The target was a bacterial phosphoribosyltransferase: MFSPQLSPDAILFDDRADAGRQLAQLVLKEAQSLDASYIVYALPRGGVGIGAAIAEALHCPLDILVAKKITRPQDPELAIGAVTADGQVLRSLNVRLSGWQEALERAQTKAKEQLEQFRDRPDVTASGKIAILVDDGIATGMTISVAAKALREQQPQEIWICAPVAPAELIKRLYEYGDRVLVLATPEPFFSVSRFYRSFPQVELESAIADLKKTLQT

The starting design was an 87-residue minibinder: MKSDDEQMLEFLEALSAFVKKYIDKLSDEEFLERFREFVREKLPSAEILNSSVSGDYFTARLRFGGKVYFIVYEKESGILELPAFPE

Here is the predicted structure of the unmutated complex.
Amino acid sequence: MFSPQLSPDAILFDDRADAGRQLAQLVLKEAQSLDASYIVYALPRGGVGIGAAIAEALHCPLDILVAKKITRPQDPELAIGAVTADGQVLRSLNVRLSGWQEALERAQTKAKEQLEQFRDRPDVTASGKIAILVDDGIATGMTISVAAKALREQQPQEIWICAPVAPAELIKRLYEYGDRVLVLATPEPFFSVSRFYRSFPQVELESAIADLKKTLQT
Amino acid sequence: MKSDDEQMLEFLEALSAFVKKYIDKLSDEEFLERFREFVREKLPSAEILNSSVSGDYFTARLRFGGKVYFIVYEKESGILELPAFPE
Repeated sequence: MFSPQLSPDAILFDDRADAGRQLAQLVLKEAQSLDASYIVYALPRGGVGIGAAIAEALHCPLDILVAKKITRPQDPELAIGAVTADGQVLRSLNVRLSGWQEALERAQTKAKEQLEQFRDRPDVTASGKIAILVDDGIATGMTISVAAKALREQQPQEIWICAPVAPAELIKRLYEYGDRVLVLATPEPFFSVSRFYRSFPQVELESAIADLKKTLQT
Repeated sequence: MKSDDEQMLEFLEALSAFVKKYIDKLSDEEFLERFREFVREKLPSAEILNSSVSGDYFTARLRFGGKVYFIVYEKESGILELPAFPE
């Protein structure tokens, strides 16, 4: 007799390529009856390969959207908001704090620096398109929500929030930011995103850049 | 007089230190019992709707000031979050 195993079947996807193929099929099915133009925005670096699979399936551009959690120097392990590279902000609490502006600027600078690593991006906007916002999983929703807020400023036709995996309790909140929410699985209990993948290596910058460049060639 | 959000922020700052100190030193059950005591001490008018340590997360839902706050701690990053959204 084998010893009992704890949490034996958390695995849902072999790797990001597997998750991306499945998510792309879900997106295609949702898009099937629509007469729309699309653009995919991936949260780097883990979201880029998954976003590339979706963009390839839809024959549409792939771009990057970077968001960072805001922490204060005195408590760097407490996230009190999130900011995008272009400066869209979500605050977790409606509180005025000394040092808030510095914390915000540091987080935004980090977001801009990450975005600059992706020099070869398409010259298109979300205006009038269905913008598909994607990551390799949603744990808390803070970064993907501020990213959706940034996309709204471009006046897209719709925003679709997409991920292979997210907590069930967050789905309702995601609909506050996206017009559609396309998630392959909402497991309970929810583990870190990596626990749902058999293989989840760190995505190298070169690999993410290569995935982005592939969509520019179409 | 401090607003509910100001009181929640002060609580979260204290909670961040509490989680960092105890999450890796206590069993899940002992941690959750200490967390319940911590809430009673630091934010006594709050009601714990649920709390758990499951997978790679500690989570809690607190009712305070007519709102429900969803608190998440991710063990890998060591970051405590309130994934609530501004007005």

The site consisted mainly of target loops. The binder's fourth strand paired with the backbone of target Glu77 and Ala79 and ran past Thr140 and Met142 towards the helix bearing Arg173, while its first helix covered target Leu78 and Leu93. All structures, and all effects of mutation on binding, were computed rather than measured. Each variant was made from the best design so far, termed the reference.

The S3T+S16N+L82V change was predicted to be neutral for binding and was not retained. Binder Val82, on the fourth strand, lost its packing against target Leu93 but formed a backbone hydrogen bond with Ala79. Binder Asn16 gave up a hydrogen bond to target Asp75, so gains and losses may have balanced.

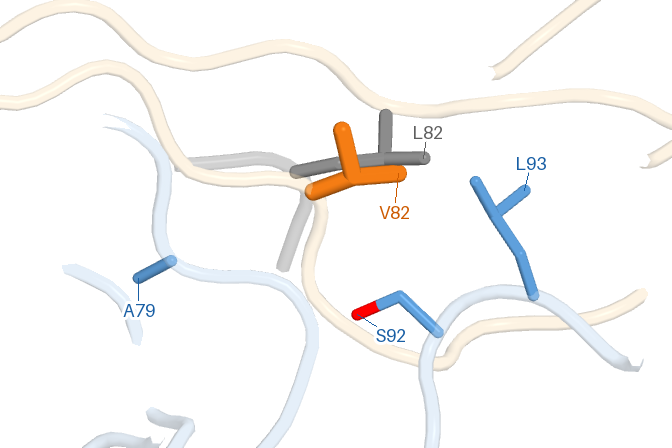
L82V beside target Ala79, Ser92 and Leu93, with the old side chain gray, the new one orange and target residues blue. Here and below, any dashes link polar atoms that lie close in one sampled model; the description keeps to bonds found in a majority of the models.

When D5I+E6W+E81Y was made, the binder was expected to bind far worse. No reliable pose emerged to explain this. In the reference, binder Glu81 formed a salt bridge with target Lys69 and a hydrogen bond with Thr140, while the two helix positions met target Leu93 to Val95.

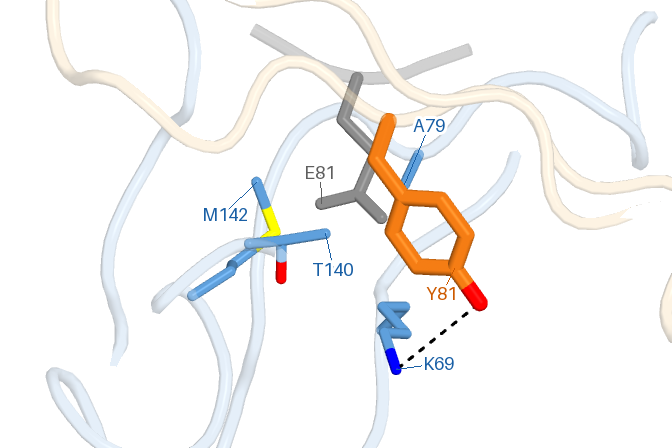
E81Y with target Lys69, Ala79, Thr140 and Met142.

For K20S+A84M+F85M, the computed verdict was a loss. Binder Ser20 reduced a salt bridge with target Glu77 to a hydrogen bond. Neither methionine packed firmly, whereas the ring of binder Phe85 had rested on target Ser145, Arg173 and Tyr177.

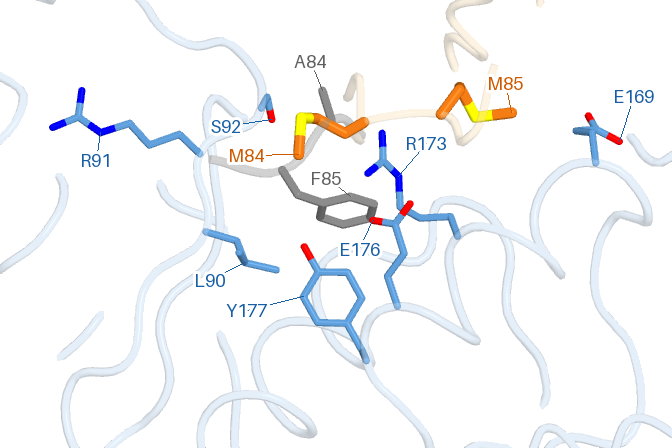
A84M+F85M near target Ser92, Arg173 and Tyr177.

Versus the reference, D5Q+M8Y+K20R was predicted to be the weaker binder. Within the binder helix, Gln5 preserved the hydrogen bond to target Asn94, but Tyr8 only grazed target Leu93 and Arg20 lacked the salt bridge to target Glu77. Either loss could have contributed.

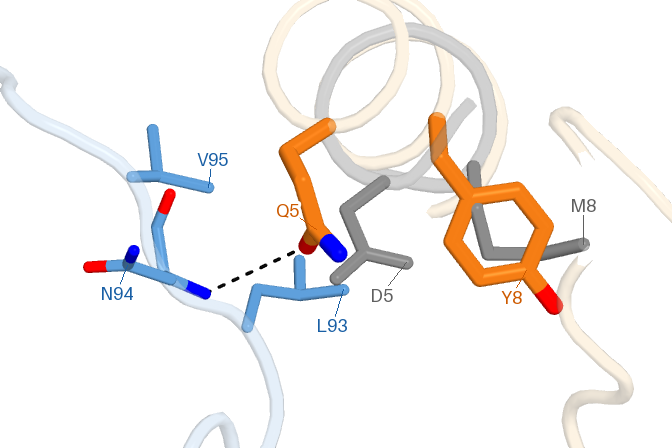
D5Q+M8Y beside target Leu93, Asn94 and Val95.

With M8L+E81N+A84S installed, the binder was modelled as equivalent, and the reference stood. Binder Asn81 held target Lys69 by a hydrogen bond instead of a salt bridge, and binder Ser84 gained a hydrogen bond to target Arg173. A neutral polar residue thus seemed tolerable at position 81, at least in this combination.

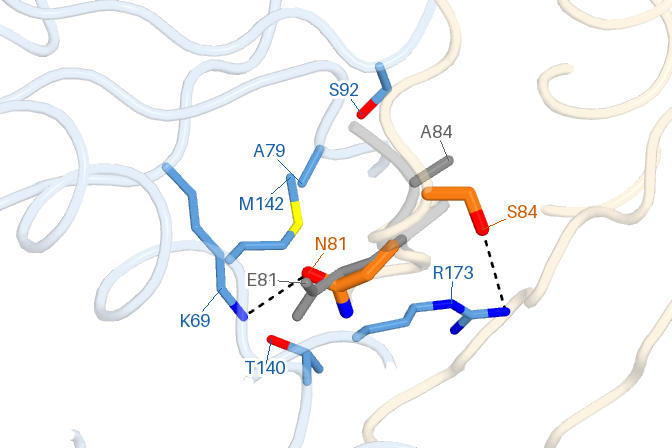
E81N+A84S with target Lys69, Thr140 and Arg173.

The S3T+R61Q+F70D change helped predicted binding and became the reference. Binder Arg61 and Phe70 had both lain against target Glu169. Gln61 now made no lasting contact, while Asp70, on the third strand, formed a salt bridge with target Arg173. A more negative sheet may have suited that arginine, although no mutation was tested alone.

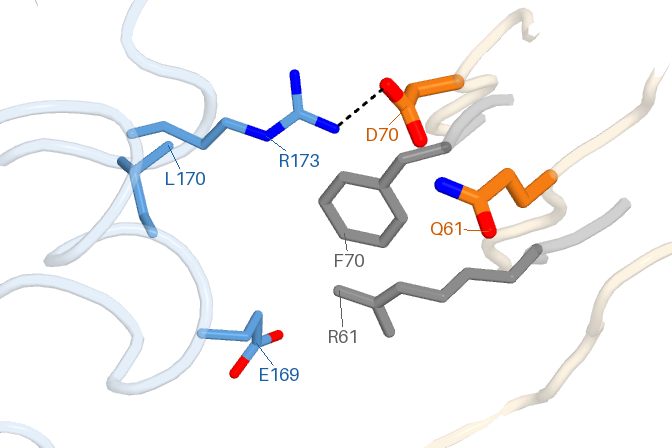
F70D+R61Q facing target Glu169, Leu170 and Arg173.

When E6F+D70Q+P86H was introduced, the binder was expected to bind equally well, and the reference was kept. The new salt bridge disappeared, perhaps offset by binder Phe6 packing against target Leu97 and binder His86 pairing with the backbone of target Arg91.

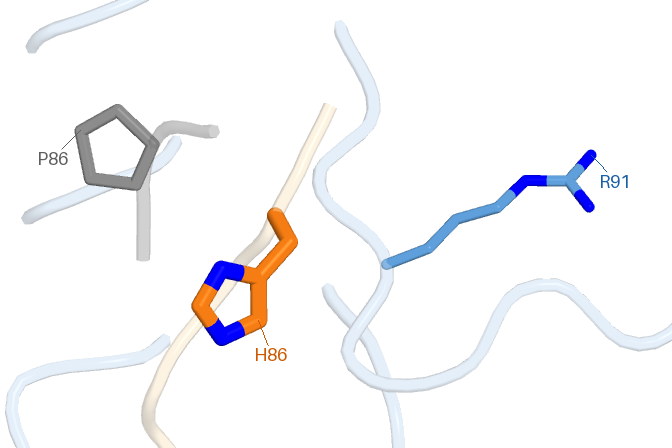
P86H near target Arg91, with the old binder superimposed on the new pose.

Evaluation of D70E+E81L+F85W returned a predicted loss. Binder Glu70 and Trp85 both still engaged target Arg173. Binder Leu81 preserved the glutamate's packing but could not bond to target Lys69 or Thr140, plausibly leaving those polar groups unsatisfied.

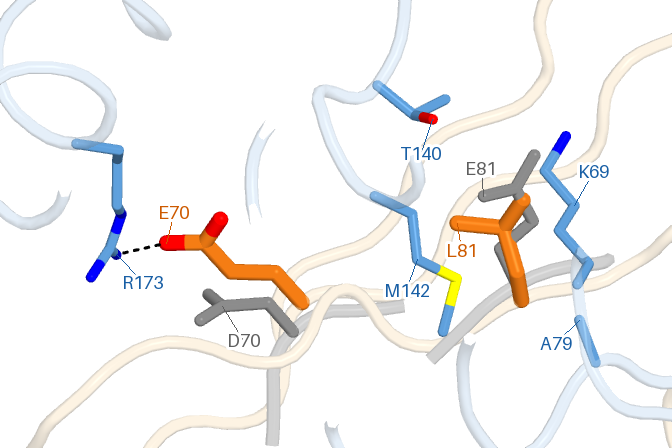
E81L+D70E with target Lys69, Thr140 and Arg173.

Against the reference, D56L+I79Y+L82S was computed to be much the weaker binder. In a binder loop, Leu56 forfeited the aspartate's salt bridge to target Arg195 and hydrogen bond to Ser192. Binder Ser82 lost both its packing and its backbone bond to target Ala79, so two regions may have suffered.

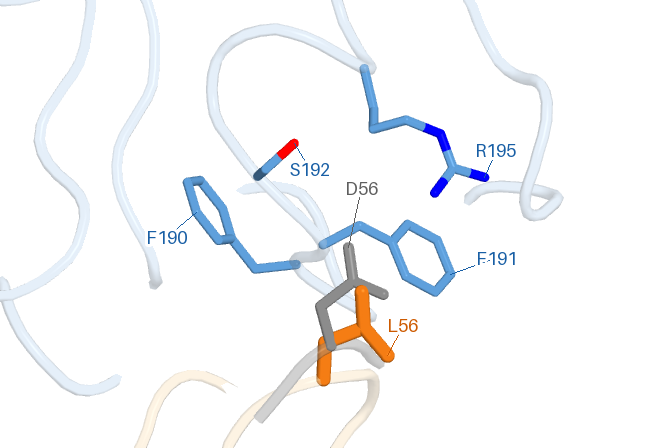
D56L beside target Phe190, Phe191, Ser192 and Arg195.

With E6K+L12F+L80T in place, the binder was predicted to be far inferior. Binder Thr80 maintained the strand pairing but lost the leucine's hydrophobic contact with target Leu78, which the bulkier binder Phe12 still met. The backbone bond between binder Leu82 and target Ala79 also vanished, suggesting a less well seated strand.

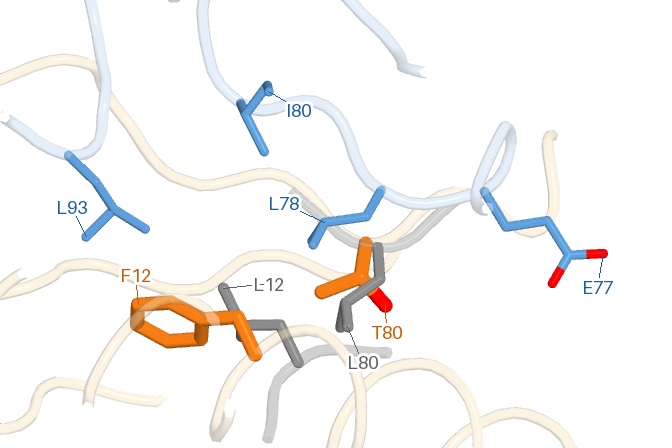
L80T+L12F around target Glu77, Leu78 and Leu93.

The G78S+L82H+P83N change was neutral for modelled binding and was set aside. Binder His82 hydrogen-bonded to target Ser92 but lacked the leucine's packing, and binder Asn83 no longer rested on target Met142. New packing of binder Ser78 against target Glu77 may have compensated.

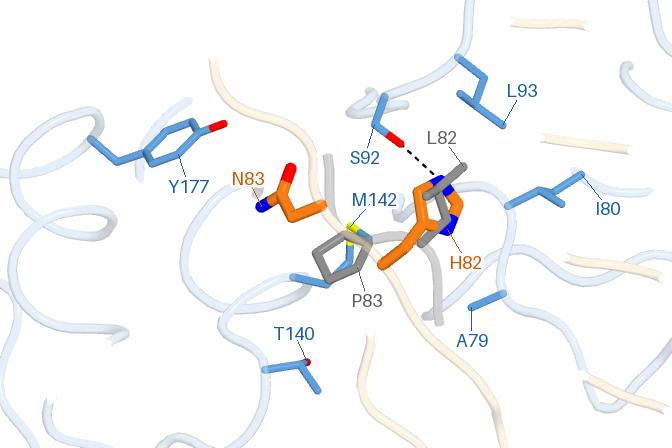
L82H+P83N with target Ser92, Leu93, Met142 and Tyr177.

Once L9I+Y57W+F85I was made, the binder was expected to bind far worse. Binder Ile9 and Trp57 both gained contacts, but Ile85 scarcely reached target Arg173 and left Tyr177 altogether. Loss of that ring, or disturbance of binder Asp56 by the adjacent tryptophan, may have outweighed the gains.

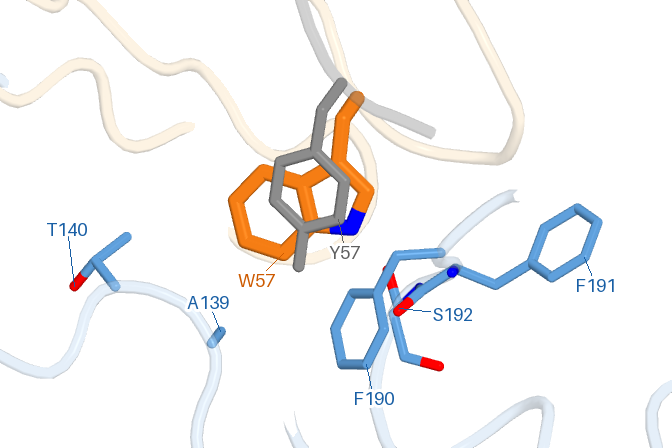
Y57W among target Ala139, Thr140, Phe190 and Phe191.

For S54Y+V72N+E81R, the verdict was a large predicted loss, and no dependable pose was obtained. Binder Val72 had packed against target Thr140, and binder Glu81 had paired with target Lys69. Repulsion between the new arginine and that lysine was plausible but remained conjecture.

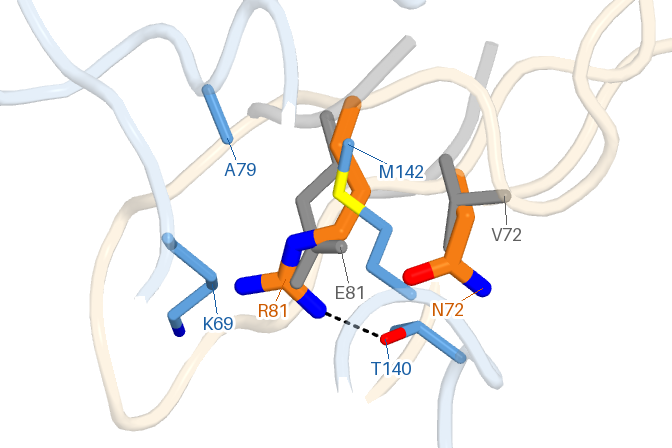
E81R+V72N with target Lys69, Thr140 and Met142.

Relative to the reference, N50E+D70F+L82Y was modelled as a far weaker binder. Binder Phe70 traded the salt bridge for packing against target Glu169 and Leu170. Binder Tyr82 spread onto target Leu78 and Ala79, which lost their respective contacts with binder Leu12 and Glu81, suggesting that the large ring crowded its neighbours.

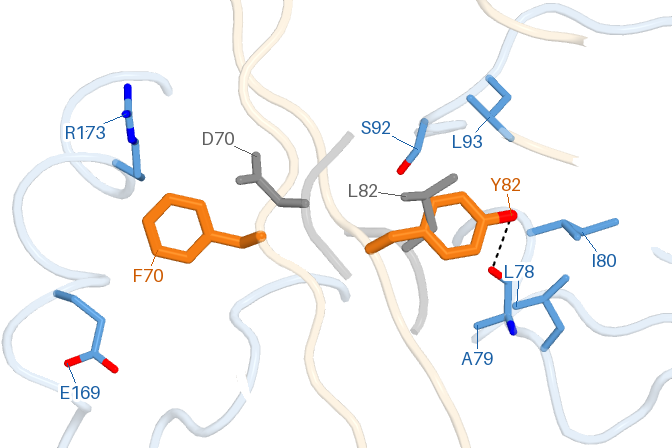
L82Y+D70F with target Leu78, Ala79, Ser92 and Glu169.

With E76L+P83H+F85T installed, the binder was predicted to be superior and became the reference. Binder His83 reached target Thr140, Met142 and Arg173, whereas the proline had met only Met142. This broader fit may have outweighed the weakened contacts of binder Leu76 with target Ser192 and of binder Thr85 with the target helix.

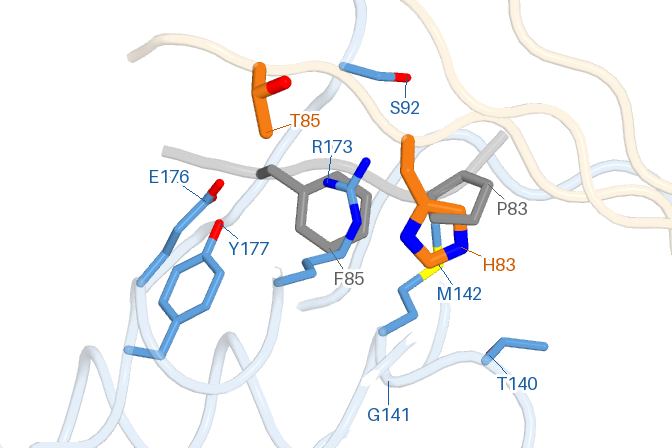
P83H+F85T near target Thr140, Met142, Arg173 and Tyr177.

The D70F+L82A+T85F change helped computed binding and was carried forward. The pose shifted, placing binder Phe70 against target Thr140, Glu169, Leu170 and Arg173 in place of the salt bridge, and binder Phe85 against target Leu170, Arg173 and Tyr177. Binder Ala82 shed the leucine's packing but kept its backbone bonds. Since Phe70 had fared badly alongside Tyr82, the small alanine may have let the rings settle.

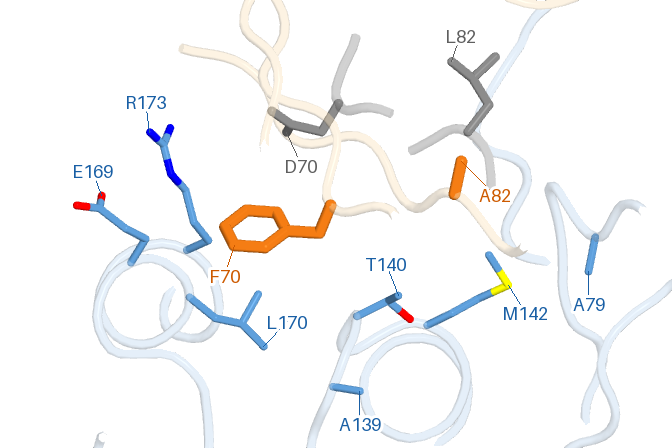
L82A+D70F with target Ala79, Thr140, Leu170 and Arg173.

This variant was the best overall and was predicted to bind far better than the start: MKTDDEQMLEFLEALSAFVKKYIDKLSDEEFLERFREFVREKLPSAEILNSSVSGDYFTAQLRFGGKVYFIVYEKLSGILEAHAFPE

Its net mutations were S3T+R61Q+E76L+L82A+P83H, both phenylalanines having been restored.

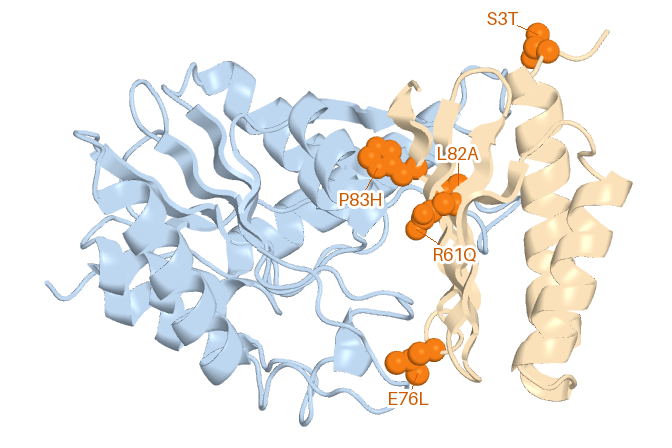
The final complex, with the target pale blue, the binder pale orange and side chains differing from the start as orange spheres.

Taken together, the predictions favored a binder strand paired through positions 80 and 82 with target Glu77 and Ala79. They favored leucine at 80, a polar partner for target Lys69 at 81 (glutamate, with asparagine tolerated), a small residue at 82, and histidine at 83 against target Thr140 to Met142. Phenylalanines at binder positions 70 and 85 covered target Leu170 and Arg173 in the best design, although aspartate and threonine had served in other combinations. On the binder helix, aliphatic side chains suited target Leu78 and Leu93, and binder Lys20 complemented target Glu77. The predictions argued against hydrophobic or positive residues at 81, tyrosine or serine at 82, and threonine at 80, with the caveat that each was tested only alongside other mutations.